# Side-chain replacements in a nanobody against a *Klebsiella* protein

The target is a BapA/Bap/LapF family prefix-like domain-containing protein from *Klebsiella pneumoniae*.

Target sequence: MKNINITAKDTGVKYTVDGNLVNLNTQSVVVLHIKREDISSFSRQGNDLVLKINDGSTLTLKDFFVNDANGHHSDLVLQDDDSGALWWLEGAGTSDAHYSLISDI

Starting nanobody, numbered sequentially: QVQLVESGGGLVQAGGSLRLSCAASGFTVDDYLMAWYRQAPGKEREWVAAILPYSPYTKYADSVKGRFTISRDNAKNTVYLQMNSLKPEDTAVYYCYVKNSGRYWGQGTQVTVSA

All structures and binding effects are computed estimates that await experimental confirmation.

## Design 1

Grafting lysine in place of Ala50 onto the starting nanobody, the first reference, loosens its predicted grip on the target. The CDR2 alanine only grazes target Ile102, and the lysine variant cannot be placed reliably. A long, charged side chain may not fit beside this hydrophobic residue.

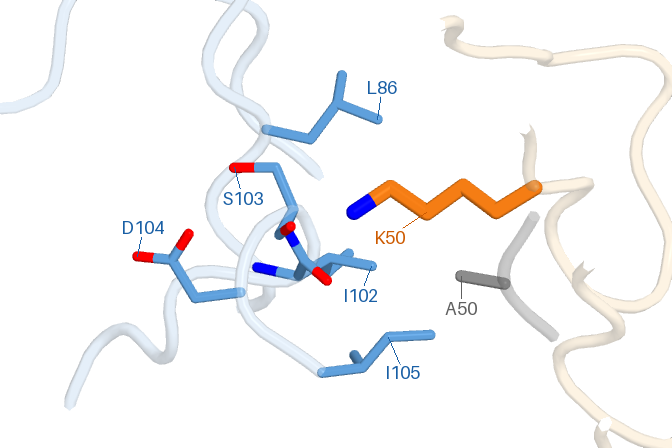
Lysine in place of Ala50 near target Ile102, with the old side chain gray, the new one orange and target residues blue. These views use one predicted model apiece and draw its polar contacts as dashes; the text follows the consensus of the predictions, so the two can differ.

## Design 2

Tyrosine in place of Leu33, with histidine in place of Tyr54, is a predicted gain for binding. In CDR1, Tyr33 trades contact with target Trp88 for Ile105 and hydrogen-bonds to the Ile102 backbone. His54 stays against target His72 and adds a hydrogen bond. Either new bond could contribute, and the pair enters the reference.

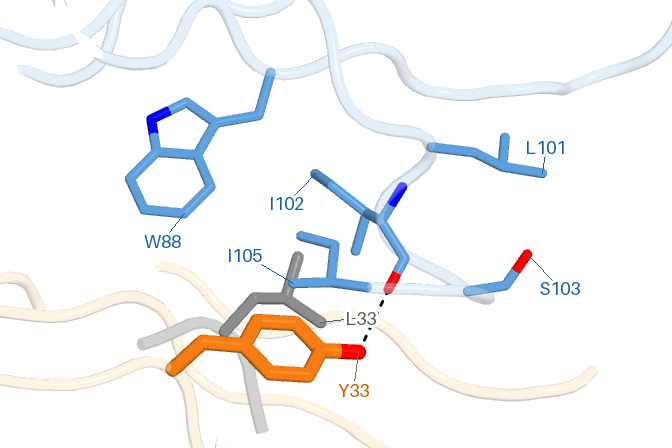
Tyrosine in place of Leu33, with target Trp88, Ile102 and Ile105.

## Design 3

Should phenylalanine be put in place of Tyr57 and leucine in place of Tyr97, recognition of the target is expected to improve. Phe57 keeps target Val29 and Val31 and adds Leu86, a nonpolar patch that plausibly suits a ring without a hydroxyl. In CDR3, Leu97 loses the tyrosine's hold on target Ile105, while nanobody Arg103 gains a salt bridge to target Asp104. Both replacements carry forward, their separate effects unresolved.

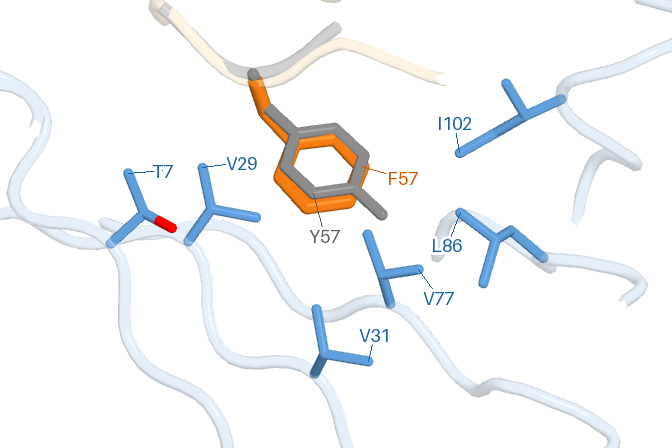
Phenylalanine in place of Tyr57, with target Val29, Val31 and Leu86.

## Design 4

Introducing asparagine in place of Lys59 tightens the modelled grip. The lysine touches target Leu86 and Ile102 and hydrogen-bonds to the Gly84 backbone, whereas asparagine retains only Leu86. These losses do not explain the gain, though removing a charge from hydrophobic surroundings may help. This design becomes the reference.

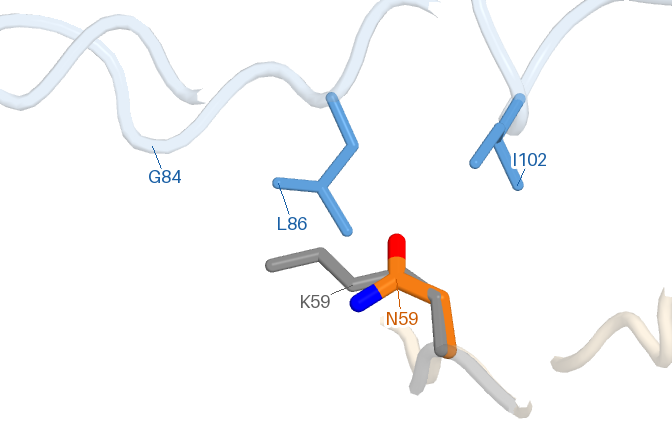
Asparagine in place of Lys59, with target Gly84, Leu86 and Ile102.

## Design 5

Glutamine in place of Phe57, with arginine in place of Asn59, is a large predicted loss for binding. In the reference, Phe57 covers target Val29, Val31, Val77 and Leu86, and Asn59 also meets Leu86. The variant has no dependable binding position, possibly because it brings polar and charged groups onto this nonpolar surface.

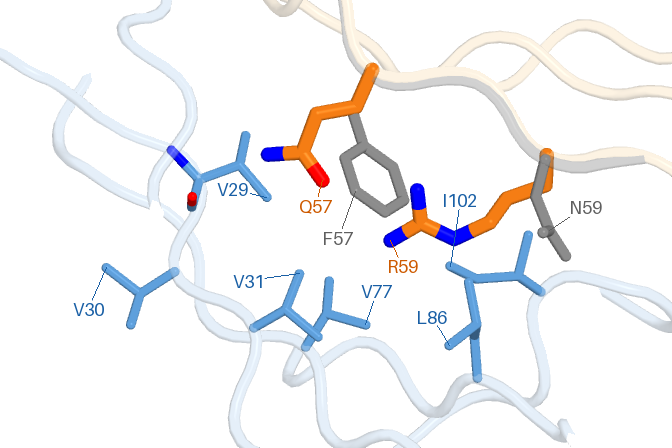
Glutamine in place of Phe57 and arginine in place of Asn59, laid onto the earlier design's pose near target Val29, Val31 and Leu86.

## Design 6

With phenylalanine in place of Tyr33, recognition is expected to deteriorate sharply. The ring keeps target Ile102 and Ile105 and adds Trp88, but cannot hydrogen-bond to the Ile102 backbone. Nanobody Arg103 also loses its bonds to target Asp104 and Ile105, and new polar contacts elsewhere do not compensate. The hydroxyl appears to matter for this particular arrangement of neighbors.

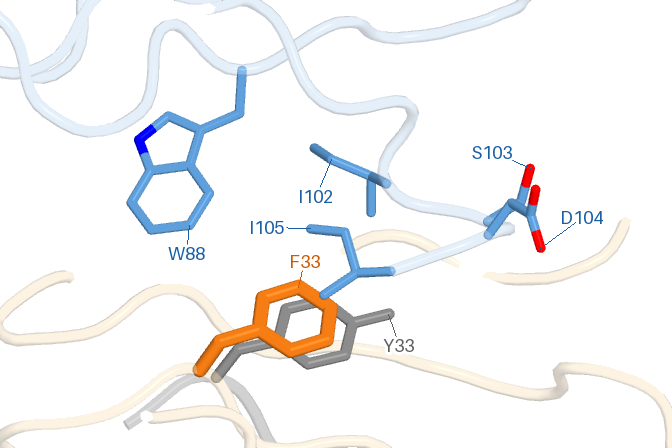
Phenylalanine in place of Tyr33, with target Trp88, Ile102 and Ile105.

## Design 7

Grafting on methionine in place of Tyr33, isoleucine in place of Leu52, leucine in place of Lys99 and phenylalanine in place of Arg103 greatly loosens the predicted grip. The original residues engage target Trp88, Ile102, Asp104 and Ile105, and no credible complex emerges without them. Lost polar bonds may contribute, but no single replacement can be blamed.

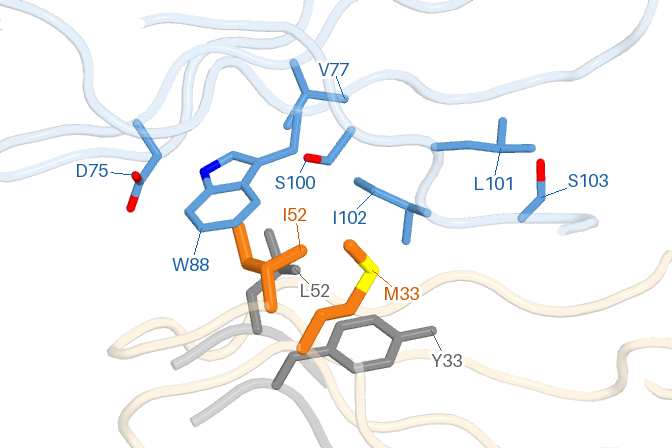
Methionine in place of Tyr33 and isoleucine in place of Leu52, near target Trp88 and Ile102.

## Design 8

Tryptophan in place of both Leu52 and Pro56 is a large computed loss for binding. Leu52 rests on target Trp88 and Ile102, and Pro56 on Lys9. The variant's placement is uncertain, and two bulky rings may be more than CDR2 can accommodate.

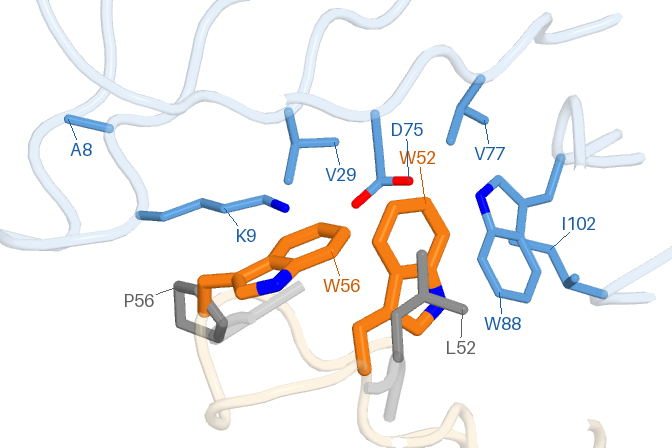
Tryptophan in place of Leu52 and Pro56, near target Lys9, Trp88 and Ile102.

## Design 9

Should proline be put in place of Tyr33 and valine in place of Pro56, recognition is predicted to deteriorate. Pro33 touches target Trp88 and Ile105 but loses Ile102, and Val56 has no lasting contact, leaving target Lys9 to nanobody Ser55. Both replacements also change backbone flexibility, which may disturb the loops.

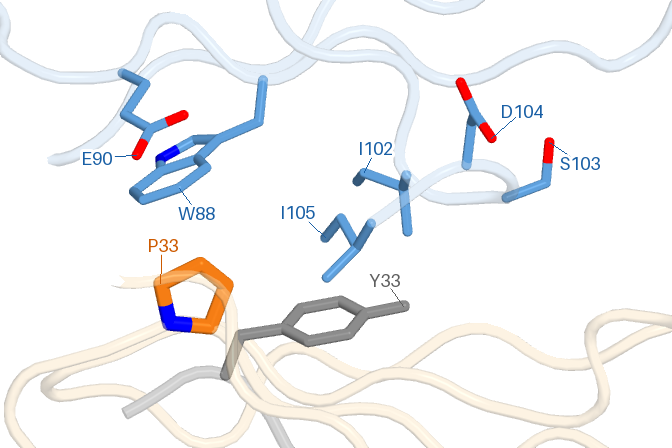
Proline in place of Tyr33, with target Trp88, Ile102 and Ile105.

## Design 10

Introducing valine in place of both Pro56 and Arg103 greatly weakens the modelled grip. Val56 merely brushes the target around Lys9. Val103, short and uncharged, forms neither the salt bridge to target Asp104 nor the bond to the Ile105 backbone. Either replacement could account for the decline.

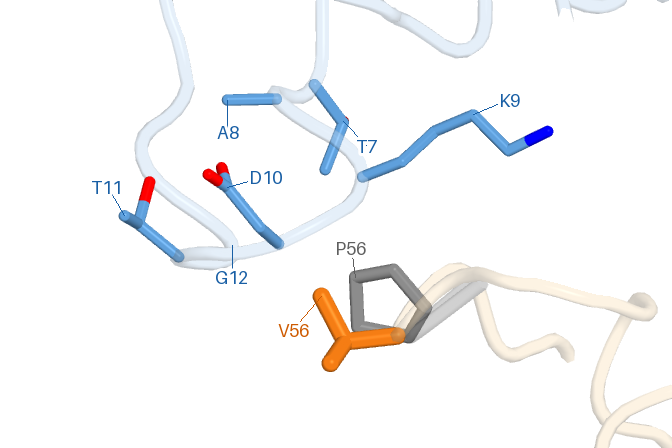
Valine in place of Pro56, with target Thr7, Ala8, Lys9 and Gly12.

## Design 11

Methionine in place of Phe57 is a large predicted loss for binding. It keeps target Val29, Val77 and Leu86 but exchanges Val31 for Ile102. Hydrophobicity alone therefore seems insufficient, and a flat, rigid ring probably fits better than a flexible chain.

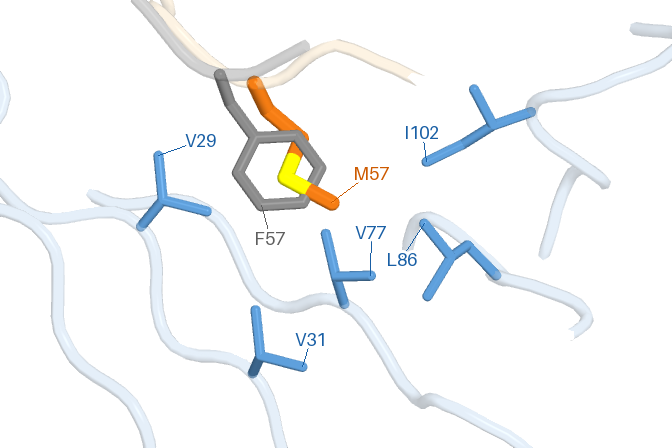
Methionine in place of Phe57, with target Val29, Val31, Val77 and Leu86.

## Design 12

With leucine in place of Tyr33, methionine in place of Asn59, arginine in place of Leu97 and lysine in place of Arg103, recognition is expected to improve. Leu33 returns to target Trp88, Met59 spans Leu86 and Ile102, and Arg97 hydrogen-bonds to the Ile105 backbone. Lys103 makes no sustained contact, and Phe57 now lies on target Thr7, Val29 and Val31.

The polar bonds of Tyr33 and Arg103 are thus dispensable in this combination, perhaps offset by the new packing and by Arg97. All four replacements enter the reference, with none individually credited.

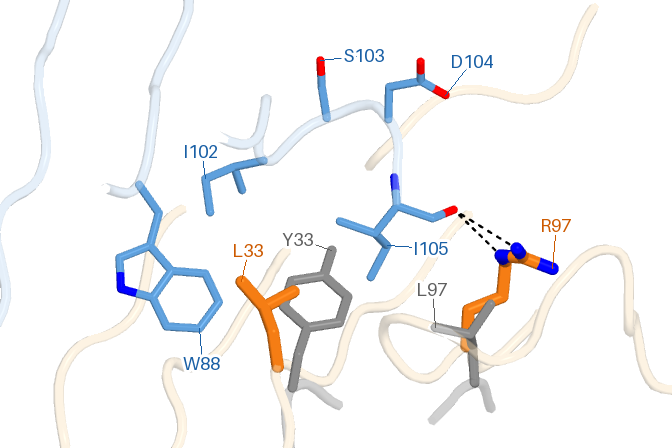
Leucine in place of Tyr33 and arginine in place of Leu97, with target Trp88, Ile102 and Ile105.

## Design 13

Grafting on arginine in place of Pro56 and isoleucine in place of Phe57 greatly loosens the predicted grip. Arg56 trades packing on target Lys9 for a hydrogen bond to the Asp10 backbone, and Ile57 keeps Thr7 and Val29 but misses Val31. The new bond apparently cannot make up for losing the two rings.

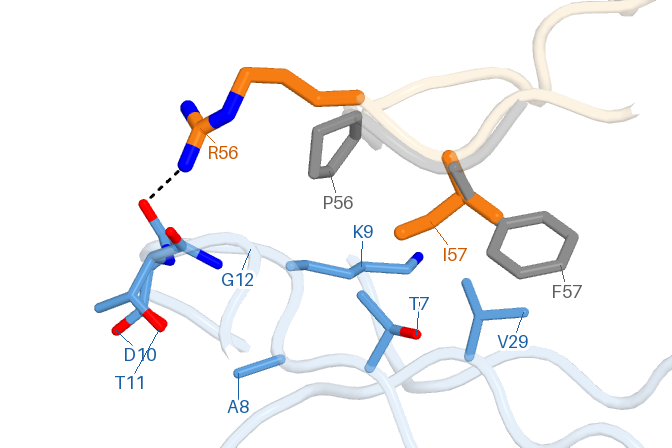
Arginine in place of Pro56 and isoleucine in place of Phe57, with target Thr7, Lys9, Asp10 and Val29.

## Design 14

Histidine in place of Asn100 is essentially neutral for predicted binding. The asparagine has only fleeting contact with target Glu90 and the histidine has no stable partner, suggesting a peripheral position. The reference is retained.

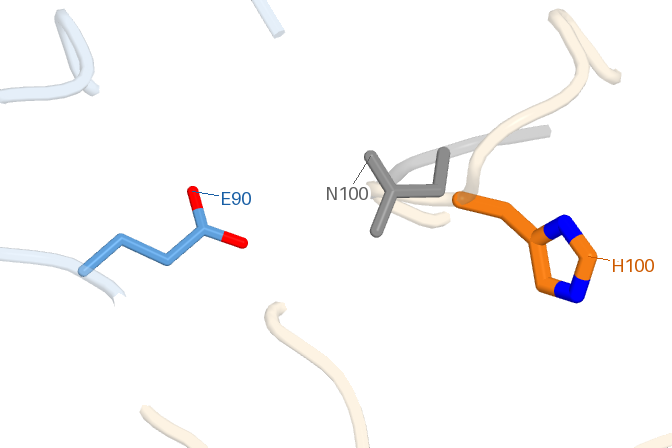
Histidine in place of Asn100, near target Glu90.

## Design 15

Should threonine be put in place of Phe57 and leucine in place of Val98, recognition is predicted to deteriorate. Thr57 keeps only target Val29, giving up Thr7 and Val31. Neither residue at nanobody position 98 holds a target contact, so the smaller side chain at 57 is the likelier cause.

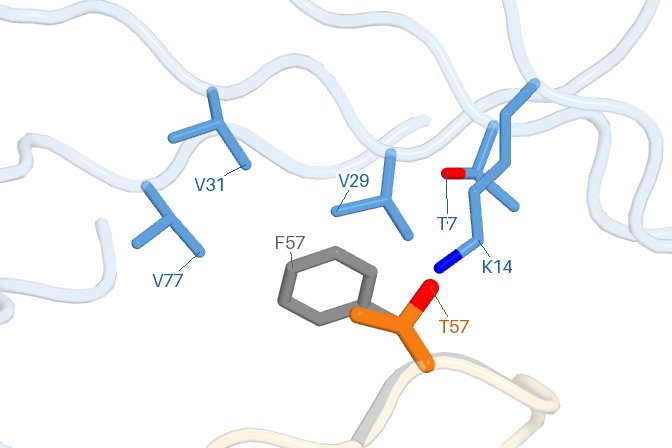
Threonine in place of Phe57, with target Thr7, Val29 and Val31.

## Design 16

Restoring tyrosine in place of His54 leaves the modelled grip about the same. Both rings lie against target His72, and either seems adequate. The reference keeps histidine.

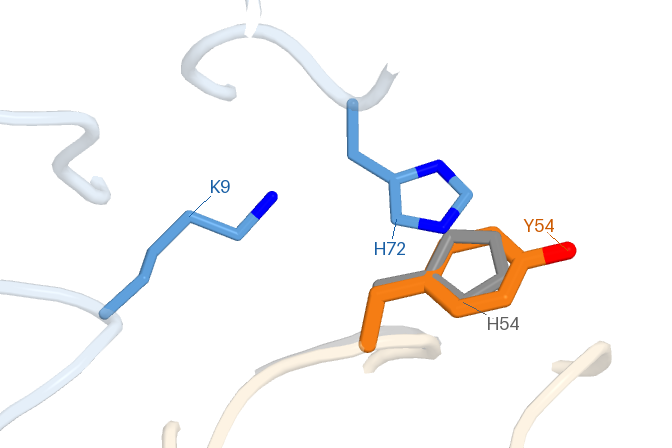
Tyrosine in place of His54, with target Lys9 and His72.

## Design 17

Serine in place of Met34, tyrosine in place of both His54 and Arg97, and arginine in place of Lys99 together make little predicted difference to binding. Position 34 stays off the interface, Tyr54 keeps target His72, and Tyr97 preserves the Ile105 backbone bond. Arg99 adds a salt bridge to target Glu90 and contacts with Ile105, while nanobody Tyr37 loses Ile105 and Phe57 loses Thr7. These changes may cancel, and none is adopted.

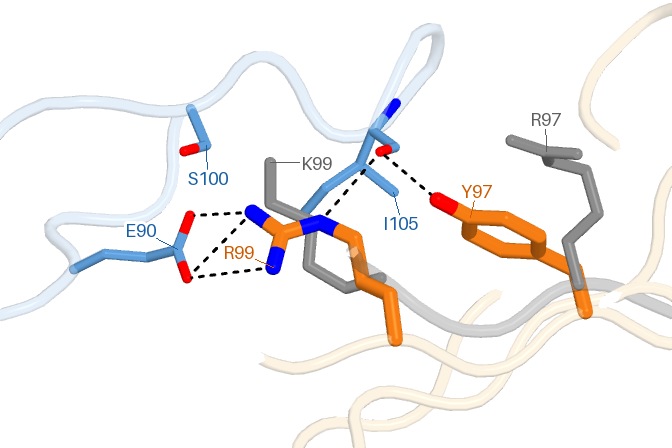
Arginine in place of Lys99 and tyrosine in place of Arg97, with target Glu90 and Ile105.

## Design 18

With tyrosine in place of both His54 and Arg97, recognition is expected to continue essentially unaltered. Tyr54 again meets target His72. Tyr97 bonds to the Ile105 backbone and packs against that residue, while nanobody Tyr37 loses contact with it. Either hydrogen-bond donor seems to serve at position 97, and the reference stands.

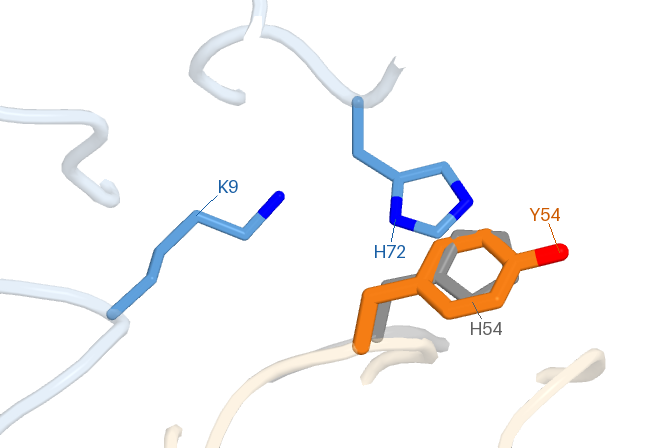
Tyrosine in place of His54, shown with target Lys9 and His72.

## What the predictions favor

Design 12 is the best overall, with a confidently modelled interface and predicted binding far better than at the start. It differs from the starting nanobody by His54, Phe57, Met59, Arg97 and Lys103.

Final sequence: QVQLVESGGGLVQAGGSLRLSCAASGFTVDDYLMAWYRQAPGKEREWVAAILPHSPFTMYADSVKGRFTISRDNAKNTVYLQMNSLKPEDTAVYYCRVKNSGKYWGQGTQVTVSA

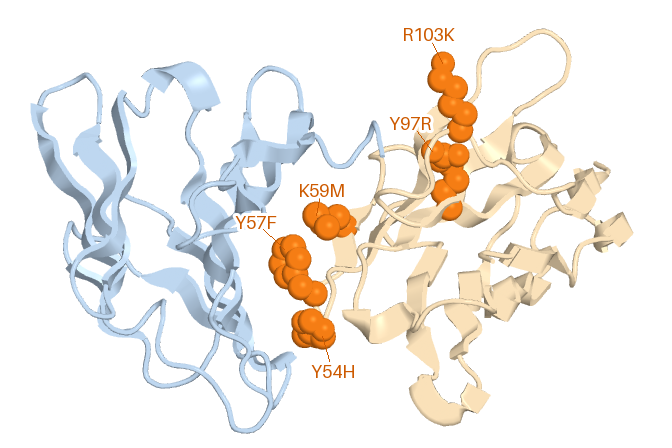
The final complex, with the target pale blue, the nanobody pale orange and side chains that differ from the start as orange spheres.

The predictions favor a largely hydrophobic interface led by CDR2. Nanobody position 57 prefers an aromatic ring over target Val29 and Val31, and every design replacing its phenylalanine fares worse. Leu33, Leu52 and Pro53 cover target Trp88. Position 59 favors an uncharged side chain beside target Leu86, with methionine also reaching Ile102. Framework Trp47 and Tyr37 extend the packing to target Ile102, Ser103 and Ile105.

The models also favor keeping Pro56 against target Lys9, although it is only ever replaced alongside other residues. Histidine or tyrosine suits position 54 against target His72, and arginine or tyrosine at 97 can bond to the target's Ile105 backbone.

The predictions argue against lysine at nanobody position 50, paired tryptophans at 52 and 56, flexible or small side chains at 57, and removing the hydroxyl alone when 33 is tyrosine. Extra polar bonds do not reliably improve predicted binding, particularly when hydrophobic packing is lost with them.